Scientist: The target is a pentatricopeptide repeat-containing protein: MTVALNHLVPQKDALNLEPAEMWSLMGGLEGVQRMRENGRILVALASYVERWNFDEGIIIAERMRRDGLQLRRAVTQIMVATFFGRQQMRIPFYLHEVASSYYLMRQRLLVLYETNHSGLYSRLAEAL

The starting minibinder has 63 residues: MTPEERLARAKREPDRDKARAIRRLIAEAKRNGEPPTPEELRFIIEYLYTSPRGFDELMERRS

The two are predicted to dock like this:
């Protein structure tokens, strides 16, 4: 009862959830590994669309790559902590990093798509 | 292979193989020098937003 409310650590971005509930909603280890795989898709798509974008798309794609590295690093830290069993108190921090990075990557994809929507759709429509 | 046939092939893949199939689709389009189609983008975005399933609930509870 009082544990969740007593956890006043500044994790506002980490959601107002118990770490165990956050872990469960993310699907546990398999879920964070899936988010890593989805991150690979996001980086691949951004890198591919970069070839068809003007200068603005290059900047967004570079930020996507940086977020993808941060996501990959955070998942690796979770796996290391889980496998070696030595940093379970750090797992909630890395879960927050995974969630924030993945959220930002999804947002960047939407911006990339919308920013280049008319240009991208025009090229796609002409190609078809 | 047309973009529609390429997309249909990716949609047929079982869920465990879909991430790889999507990366293959992207690689094939890139190799052919073709921009992604709106339908391909929609499929990929929907896949990313539905997997893992609990992520959207997590983000909604963030506020």
């Amino acid at each position: 009862m009082t544990v969740a409310l007593n956890h006043l650590v500044p994790q506002k971005d980490a959601l107002n959830l118990e770490p165990a509930e956050m872990w469960s909603l993310m699907g546990g280890l398999e879920g964070v590994q899936r988010m890593r795989e989805n991150g690979r898709i996001l980086v691949a798509l951004a890198s591919y669309v970069e070839r068809w974008n003007f200068d603005e798309g290059i900047i967004i794609a570079e930020r996507m790559r940086r977020d993808g590295l941060q996501l990959r690093r955070a998942v690796t830290q979770i796996m290391v902590a889980t496998f070696f069993g030595r940093q379970q108190m750090r797992i909630p921090f890395y879960l927050h990093e995974v969630a924030s990075s993945y959220y930002l990557m999804r947002q960047r994809l939407l911006v990339l798509y919308e920013t280049n929507h008319s240009g991208l759709y025009s090229r796609l429509a002409e190609a078809l | 292979m047309t973009p529609e046939e390429r997309l249909a092939r990716a949609k047929r893949e079982p869920d465990r193989d879909k991430a790889r199939a999507i990366r293959r689709l992207i690689a094939e389009a890139k190799r052919n020098g073709e921009p992604p189609t709106p339908e391909e983008l929609r499929f990929i975005i929907e896949y990313l937003y539905t997997s893992p399933r609990g992520f959207d609930e997590l983000m909604e509870r963030r506020s």

Where do they meet?

Colleague: On a largely helical surface. Binder helix 2 lies against target Ile41 and Tyr48, helix 3 against target Leu42 and Leu45, and helix 4 against target Leu25, Tyr102 and Arg106. All structures and changes in binding here are predictions, not measurements.

Scientist: What happens with the binder mutations p.Ile22Ser, p.Glu34Leu, p.Thr37Ile and p.Glu57Asp?

Colleague: Predicted affinity falls sharply, and no reliable pose emerges. Serine may poorly replace Ile22's hydrophobic contact with target Ile41, but no mutation can be singled out.

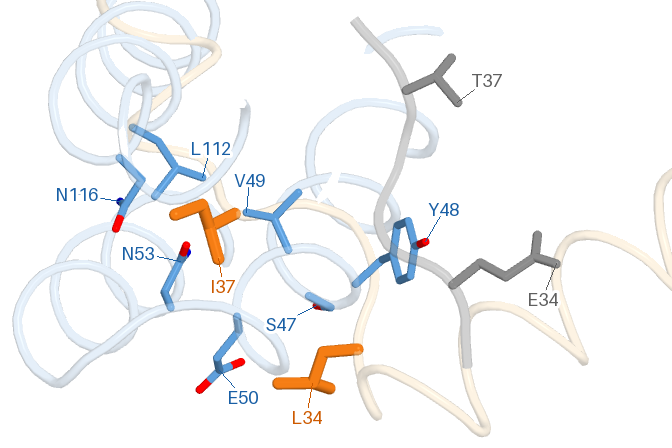
Overlaid on the earlier pose, p.Glu34Leu and p.Thr37Ile appear near target Tyr48 and Asn116, with old side chains gray, new ones orange and target residues blue. The close-ups each come from a single predicted structure, whose polar contacts are dashed; some don't hold up in repeat predictions, and the text doesn't count them.

Scientist: And p.Leu41Phe, p.Leu48Lys, p.Glu57Leu and p.Arg62Pro?

Colleague: This variant scores far below the start and cannot be placed with confidence. Binder Leu48 nestles against target Ile41 and Leu42, where burying lysine's charge is probably costly.

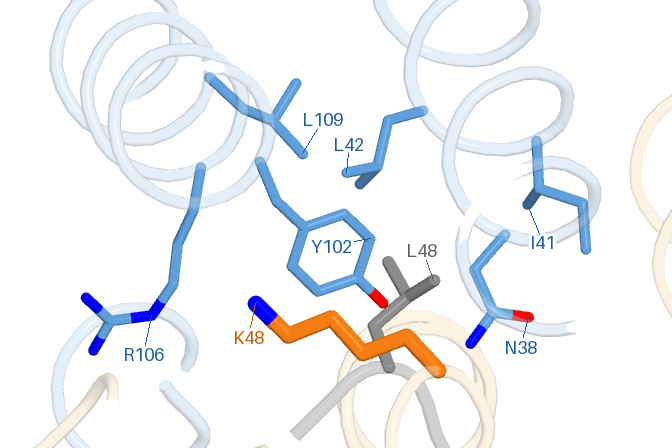
Mutation p.Leu48Lys is shown with target Asn38, Ile41 and Leu42.

Scientist: What about p.Ala29Ile with p.Asp56Ala?

Colleague: The modelled interaction gets much weaker, again without a dependable pose. Alanine cannot keep Asp56's salt bridge to target Arg106, and isoleucine adds bulk beside target Tyr48; either could contribute.

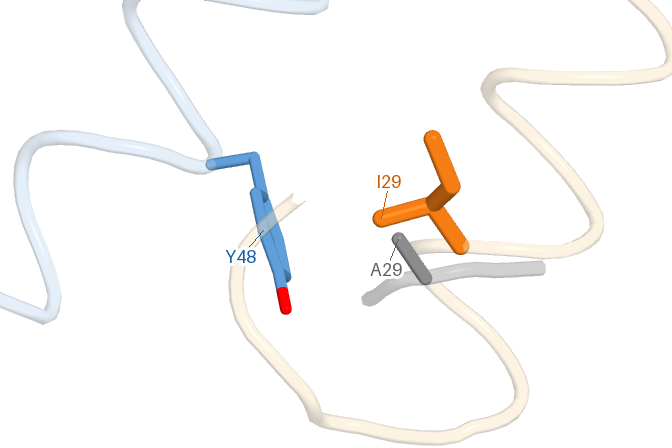
Mutation p.Ala29Ile appears beside target Tyr48.

Scientist: And p.Ile26Phe with p.Arg61Tyr?

Colleague: Predicted affinity falls. Both rings keep their predecessors' packing partners, but tyrosine gives up the salt bridge to target Glu21, a plausible cost. Binder Ser51 also loses its hydrogen bond to target Arg34.

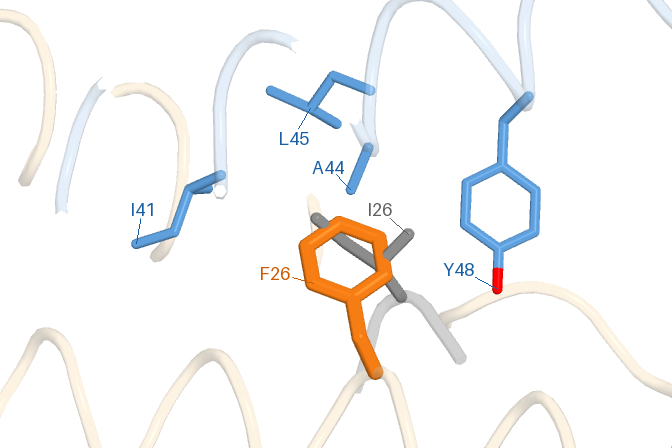
Target Ala44, Leu45 and Tyr48 are drawn around p.Ile26Phe.

Scientist: How do p.Pro38Ala, p.Phe43Tyr, p.Tyr49Leu and p.Arg62Ala fare?

Colleague: Predicted affinity is essentially unchanged, so the start remains the working design. Binder Ala38 and Ala62 reach target Arg123 and Leu15, respectively, while Leu49 largely lets go of target Arg106. These changes may cancel out.

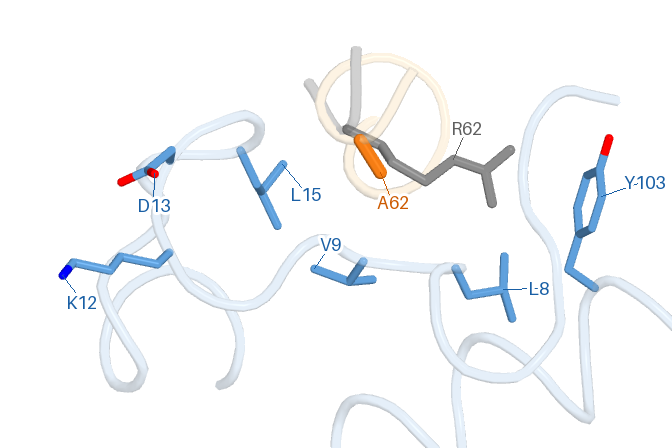
Mutation p.Arg62Ala is shown with target Lys12 and Leu15.

Scientist: What about p.Lys30Glu, p.Pro38Asp, p.Leu41Phe and p.Leu48Ile?

Colleague: The modelled interface improves, and this becomes the working design. Where binder Leu41 touches target Leu45 and Leu120, the larger phenylalanine fills a pocket of target Leu45, Val49, Leu109, Leu112, Tyr113 and Asn116. Binder Ile48 also reaches target Leu109. Both acids find partners: Glu30 forms a salt bridge with target Arg51, and Asp38 a hydrogen bond with target His117. Fuller packing and polar pairing may both help.

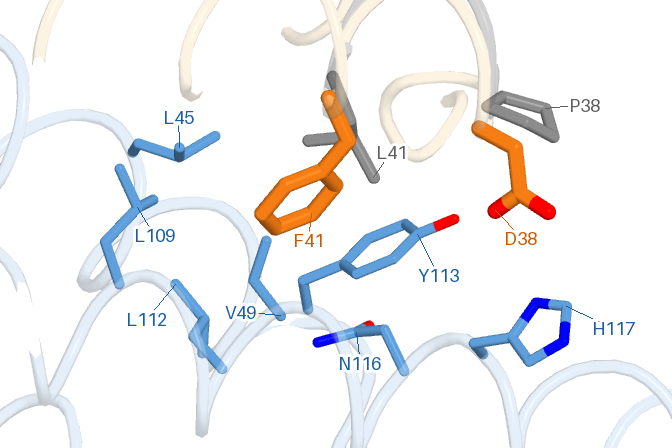
Mutations p.Leu41Phe and p.Pro38Asp appear with target Leu45, Tyr113 and His117.

Scientist: On that background, what of p.Arg16Ile, p.Glu34Asp, p.Tyr49Trp and p.Leu58Gln?

Colleague: The variant scores below the working design, and its pose shifts. Tryptophan loses Tyr49's hydrogen bonds to target Gln107 and the target Arg106 backbone. Binder Leu58 covers target Leu17, Met22, Leu25 and Met26; glutamine retains only Leu25, probably being too polar for that patch.

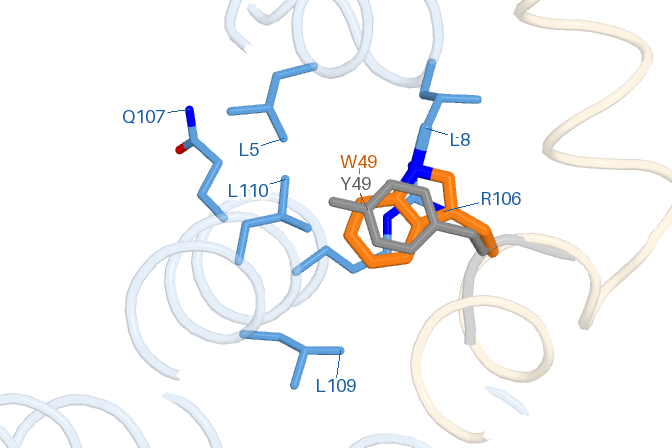
Target Arg106, Gln107 and Leu110 are drawn around p.Tyr49Trp.

Scientist: And p.Arg9Ala, p.Ile48Leu, p.Tyr49Leu and p.Ser51Pro?

Colleague: The modelled interface deteriorates markedly. Binder Tyr49 and Ser51 lose their hydroxyls and their hydrogen bonds to target Gln107 and Asn38, respectively, while Leu48 no longer meets target Leu42. Since the earlier Leu49 variant is neutral, context or the accompanying mutations probably matter.

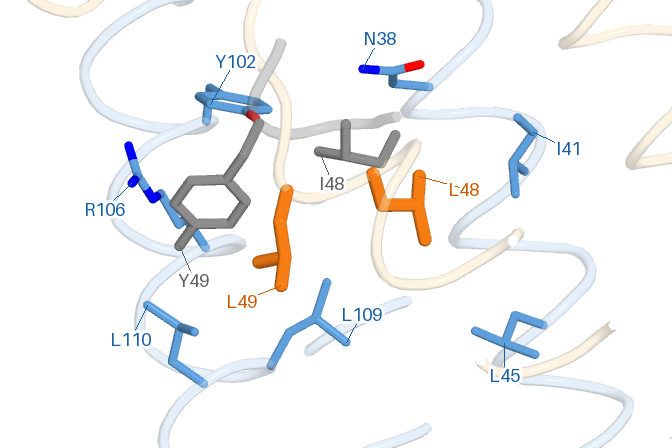
Mutations p.Ile48Leu and p.Tyr49Leu appear with target Tyr102, Arg106 and Leu109.

Scientist: What do p.Ala29Ile, p.Glu30His, p.Asp56Glu and p.Arg62Val do?

Colleague: Predicted affinity falls. Binder Glu56 preserves the salt bridge to target Arg106, but His30 and Val62 lose those to target Arg51 and Asp13. Reduced charge pairing may contribute.

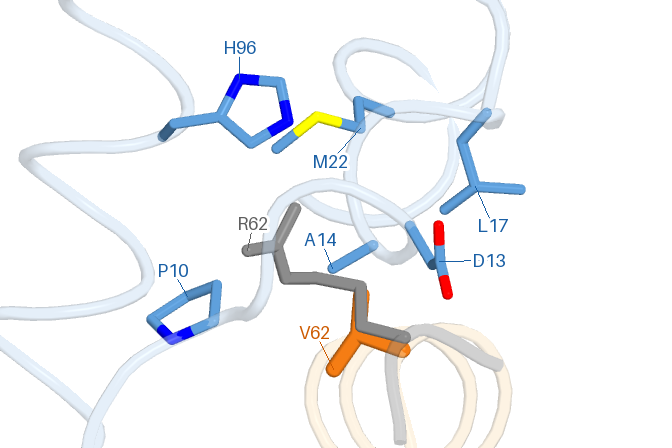
Mutation p.Arg62Val is shown with target Asp13, Ala14 and His96.

Scientist: And p.Glu30Arg, p.Ile48Met, p.Tyr49Ile and p.Glu57Val?

Colleague: This scores far below the working design. Binder Arg30 puts a positive charge beside target Arg51, presumably turning attraction into repulsion. Binder Ile49 lacks tyrosine's hydrogen bonds and only grazes target Arg106, whereas Met48 and Val57 keep most of the earlier packing.

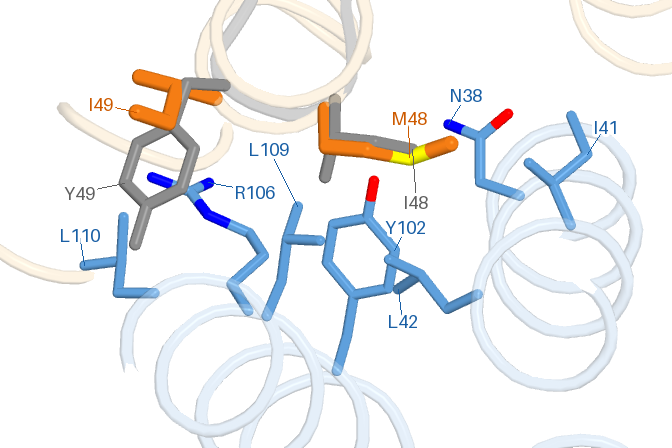
Mutations p.Ile48Met and p.Tyr49Ile appear with target Leu42, Arg106 and Leu110.

Scientist: How about p.Ser51Trp with p.Arg61Gln?

Colleague: The modelled interaction gets weaker. Tryptophan rests on target Arg34 but gives up serine's hydrogen bond to target Asn38, and neutral glutamine loses the salt bridge to target Glu21. The new packing apparently cannot compensate.

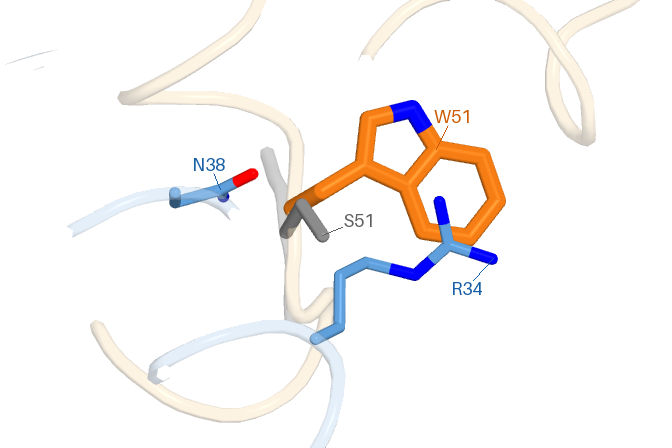
Target Arg34 and Asn38 are drawn beside p.Ser51Trp.

Scientist: And p.Phe41Leu, p.Tyr49Val, p.Glu57Arg and p.Arg61Gln?

Colleague: There is a large fall in predicted affinity. Binder Leu41 misses target Val49, Leu109 and Leu112, suggesting an underfilled pocket. The binder also loses Tyr49's hydrogen bonds, Glu57's contact with target Leu25 and Arg61's salt bridge.

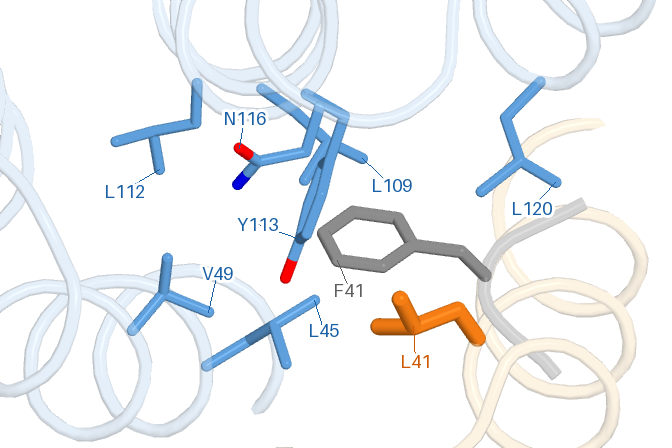
Mutation p.Phe41Leu is shown with target Leu45, Tyr113 and Leu120.

Scientist: What comes of p.Ala19Met, p.Ile44Phe, p.Tyr49Gln and p.Phe55Asn?

Colleague: The variant scores far below the working design, with no trustworthy pose. Binder Phe55 lies among target Met35, Ala99, Tyr102 and Tyr103, where small, polar asparagine seems ill suited, though the other mutations may matter too.

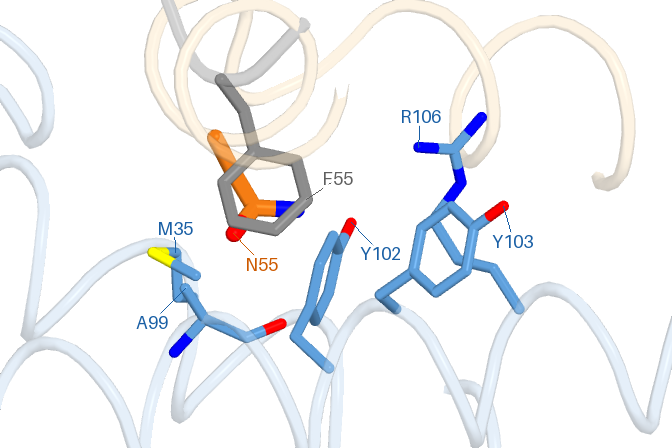
Target Met35, Tyr102 and Tyr103 are drawn around p.Phe55Asn.

Scientist: And p.Pro36Leu, p.Tyr47Ser, p.Tyr49Asp and p.Arg61Ser?

Colleague: The modelled interface deteriorates greatly. Binder Asp49 gains a salt bridge to target Arg106, but the short serines lose Tyr47's hydrogen bond to target Asn38 and Arg61's pairing with target Glu21. In the binder loop, Leu36 loses proline's contact with target Val49.

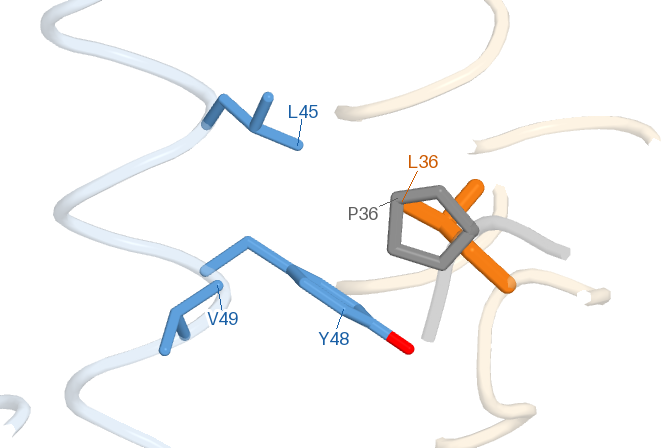
Mutation p.Pro36Leu appears with target Tyr48 and Val49.

Scientist: What about p.Ala19Pro with p.Arg42Ala?

Colleague: Predicted affinity rises, and both mutations join the working design. Where binder Ala19 only brushes the surface, proline settles against target Arg34 and Glu37, and binder Ile26 regains target Ala44 and Tyr48. Helix 2 may sit more snugly. The gain comes despite losing Arg42's hydrogen bond to target Tyr113, and neither mutation is tested alone.

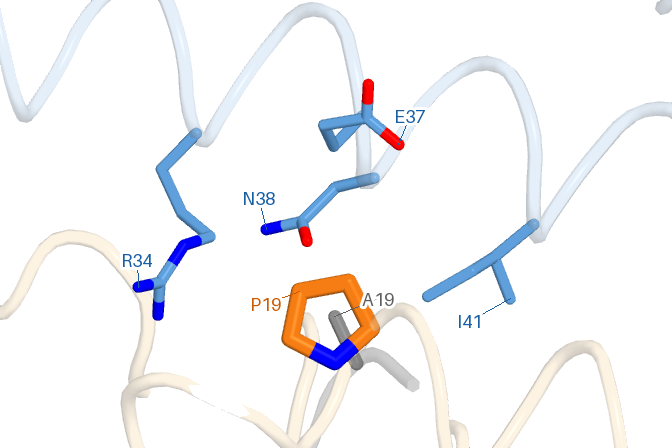
Mutation p.Ala19Pro is shown with target Arg34 and Glu37.

Scientist: And p.Ala29Gly, p.Glu40Gln, p.Asp56Asn and p.Arg62Leu?

Colleague: The modelled interaction gets stronger, so these are carried forward. Binder Leu62 trades arginine's hydrogen bonds to target His96 and Ser100 for hydrophobic contact with target Leu17. Binder Asn56 holds target Arg106 by a hydrogen bond, so a salt bridge seems dispensable there. Binder Gly29 and Gln40 scarcely reach target Tyr48; their contacts explain little.

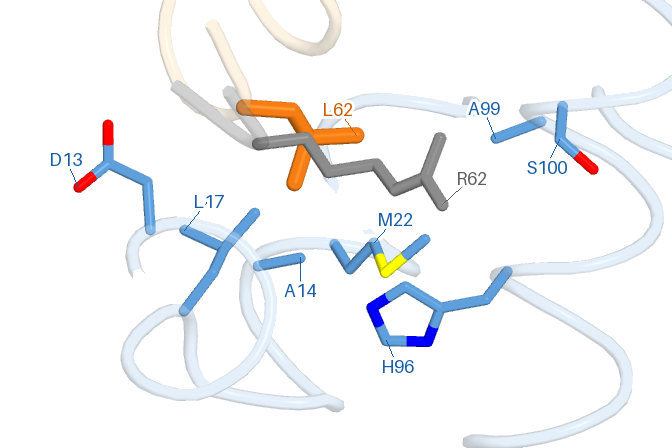
Target Leu17, His96 and Ser100 are drawn around p.Arg62Leu.

Scientist: How do p.Pro36Asp and p.Ile48Leu fare?

Colleague: Together they score below the working design. Aspartate keeps target Tyr48 but loses proline's contacts with target Val49, Trp52 and Asn116, perhaps loosening the loop. Binder Leu48 exchanges target Leu109 for Ile41.

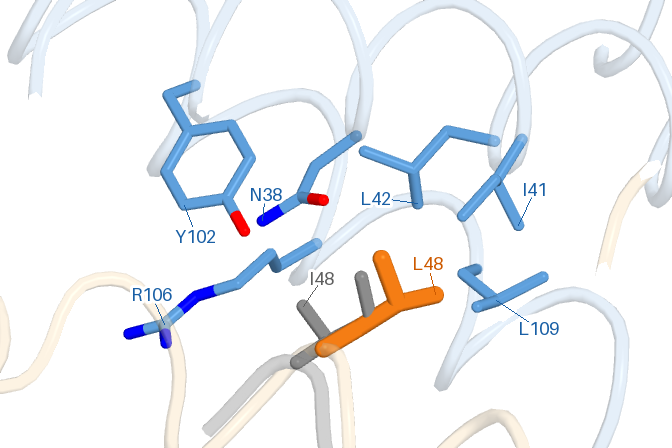
Mutation p.Ile48Leu appears with target Ile41, Leu42 and Leu109.

Scientist: And p.Ile26Trp, p.Phe41Val, p.Ile44Met and p.Ser51Asn?

Colleague: Predicted affinity falls steeply, and the binder shifts. Valine reaches less of phenylalanine's pocket, Met44 slips from target Leu45, and Asn51 loses the hydrogen bond to target Asn38. Tryptophan adds bulk without new partners.

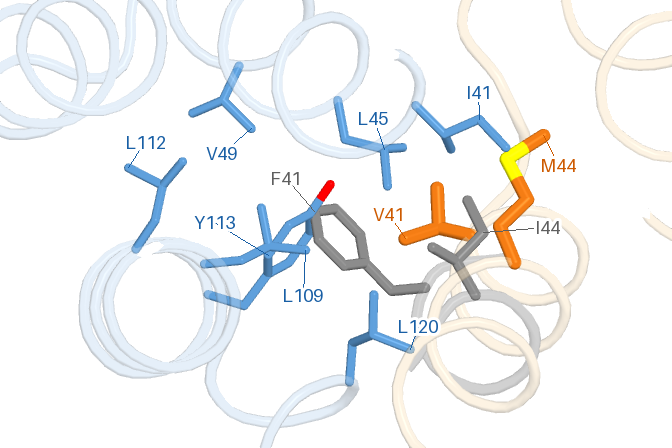
Mutations p.Phe41Val and p.Ile44Met appear with target Ile41, Leu45 and Tyr113.

Scientist: What about p.Phe41Ala, p.Phe55Val, p.Glu60Trp and p.Arg61Asp?

Colleague: The modelled interaction gets weaker. Binder Ala41 retains only target Tyr113, and Val55 only target Tyr102. Binder Asp61 faces the like charge of target Glu21, and Trp60 finds no lasting partner. The contacts do not explain why this drop is milder than the preceding variant's.

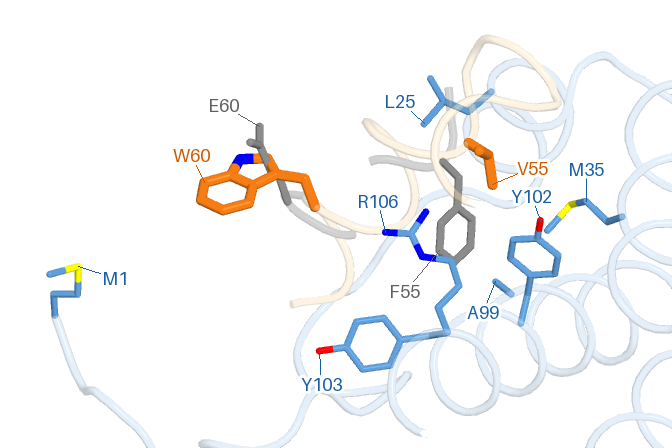
Mutations p.Phe55Val and p.Glu60Trp appear with target Met35, Tyr102 and Tyr103.

Scientist: Which design comes out best overall?

Colleague: The one combining p.Ala19Pro, p.Ala29Gly, p.Lys30Glu, p.Pro38Asp, p.Glu40Gln, p.Leu41Phe, p.Arg42Ala, p.Leu48Ile, p.Asp56Asn and p.Arg62Leu. It scores far above the start, with a confidently predicted interface. Its sequence is: MTPEERLARAKREPDRDKPRAIRRLIAEGERNGEPPTDEQFAFIIEYIYTSPRGFNELMERLS

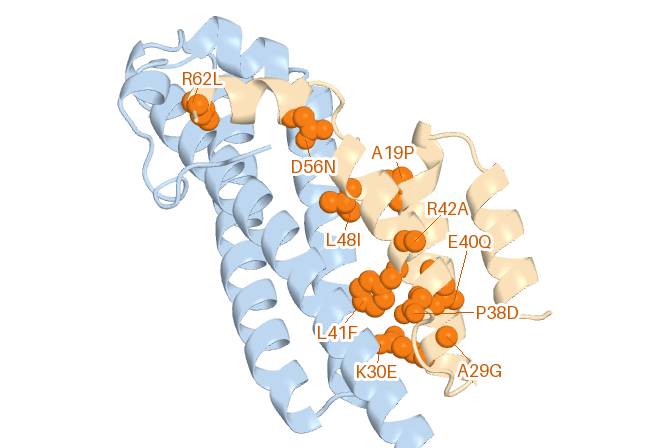
The final complex shows the target in pale blue, the binder in pale orange and side chains differing from the start as orange spheres.

Scientist: So what does this target want from a binder?

Colleague: Because the mutations come in groups, each preference is an inference. The predictions favor phenylalanine at binder 41, in the pocket between target Leu45 and Tyr113, and at binder 55, against target Tyr102 and Tyr103. Around these, they favor isoleucine at binder 22, 26 and 48, leucine at 58 and 62, and proline at 19 and 36.

They also favor hydroxyls at binder 47 and 51 for target Asn38, tyrosine at 49 for target Arg106 and Gln107, aspartate at 38 for target His117, a hydrogen-bond acceptor at 56 for target Arg106, and arginine at 61 for target Glu21. Glutamate suits binder 30, although its salt bridge is absent from the final model. They disfavor shrinking the aromatic anchors, putting polar side chains on hydrophobic patches, and placing like charges beside target Arg51 or Glu21.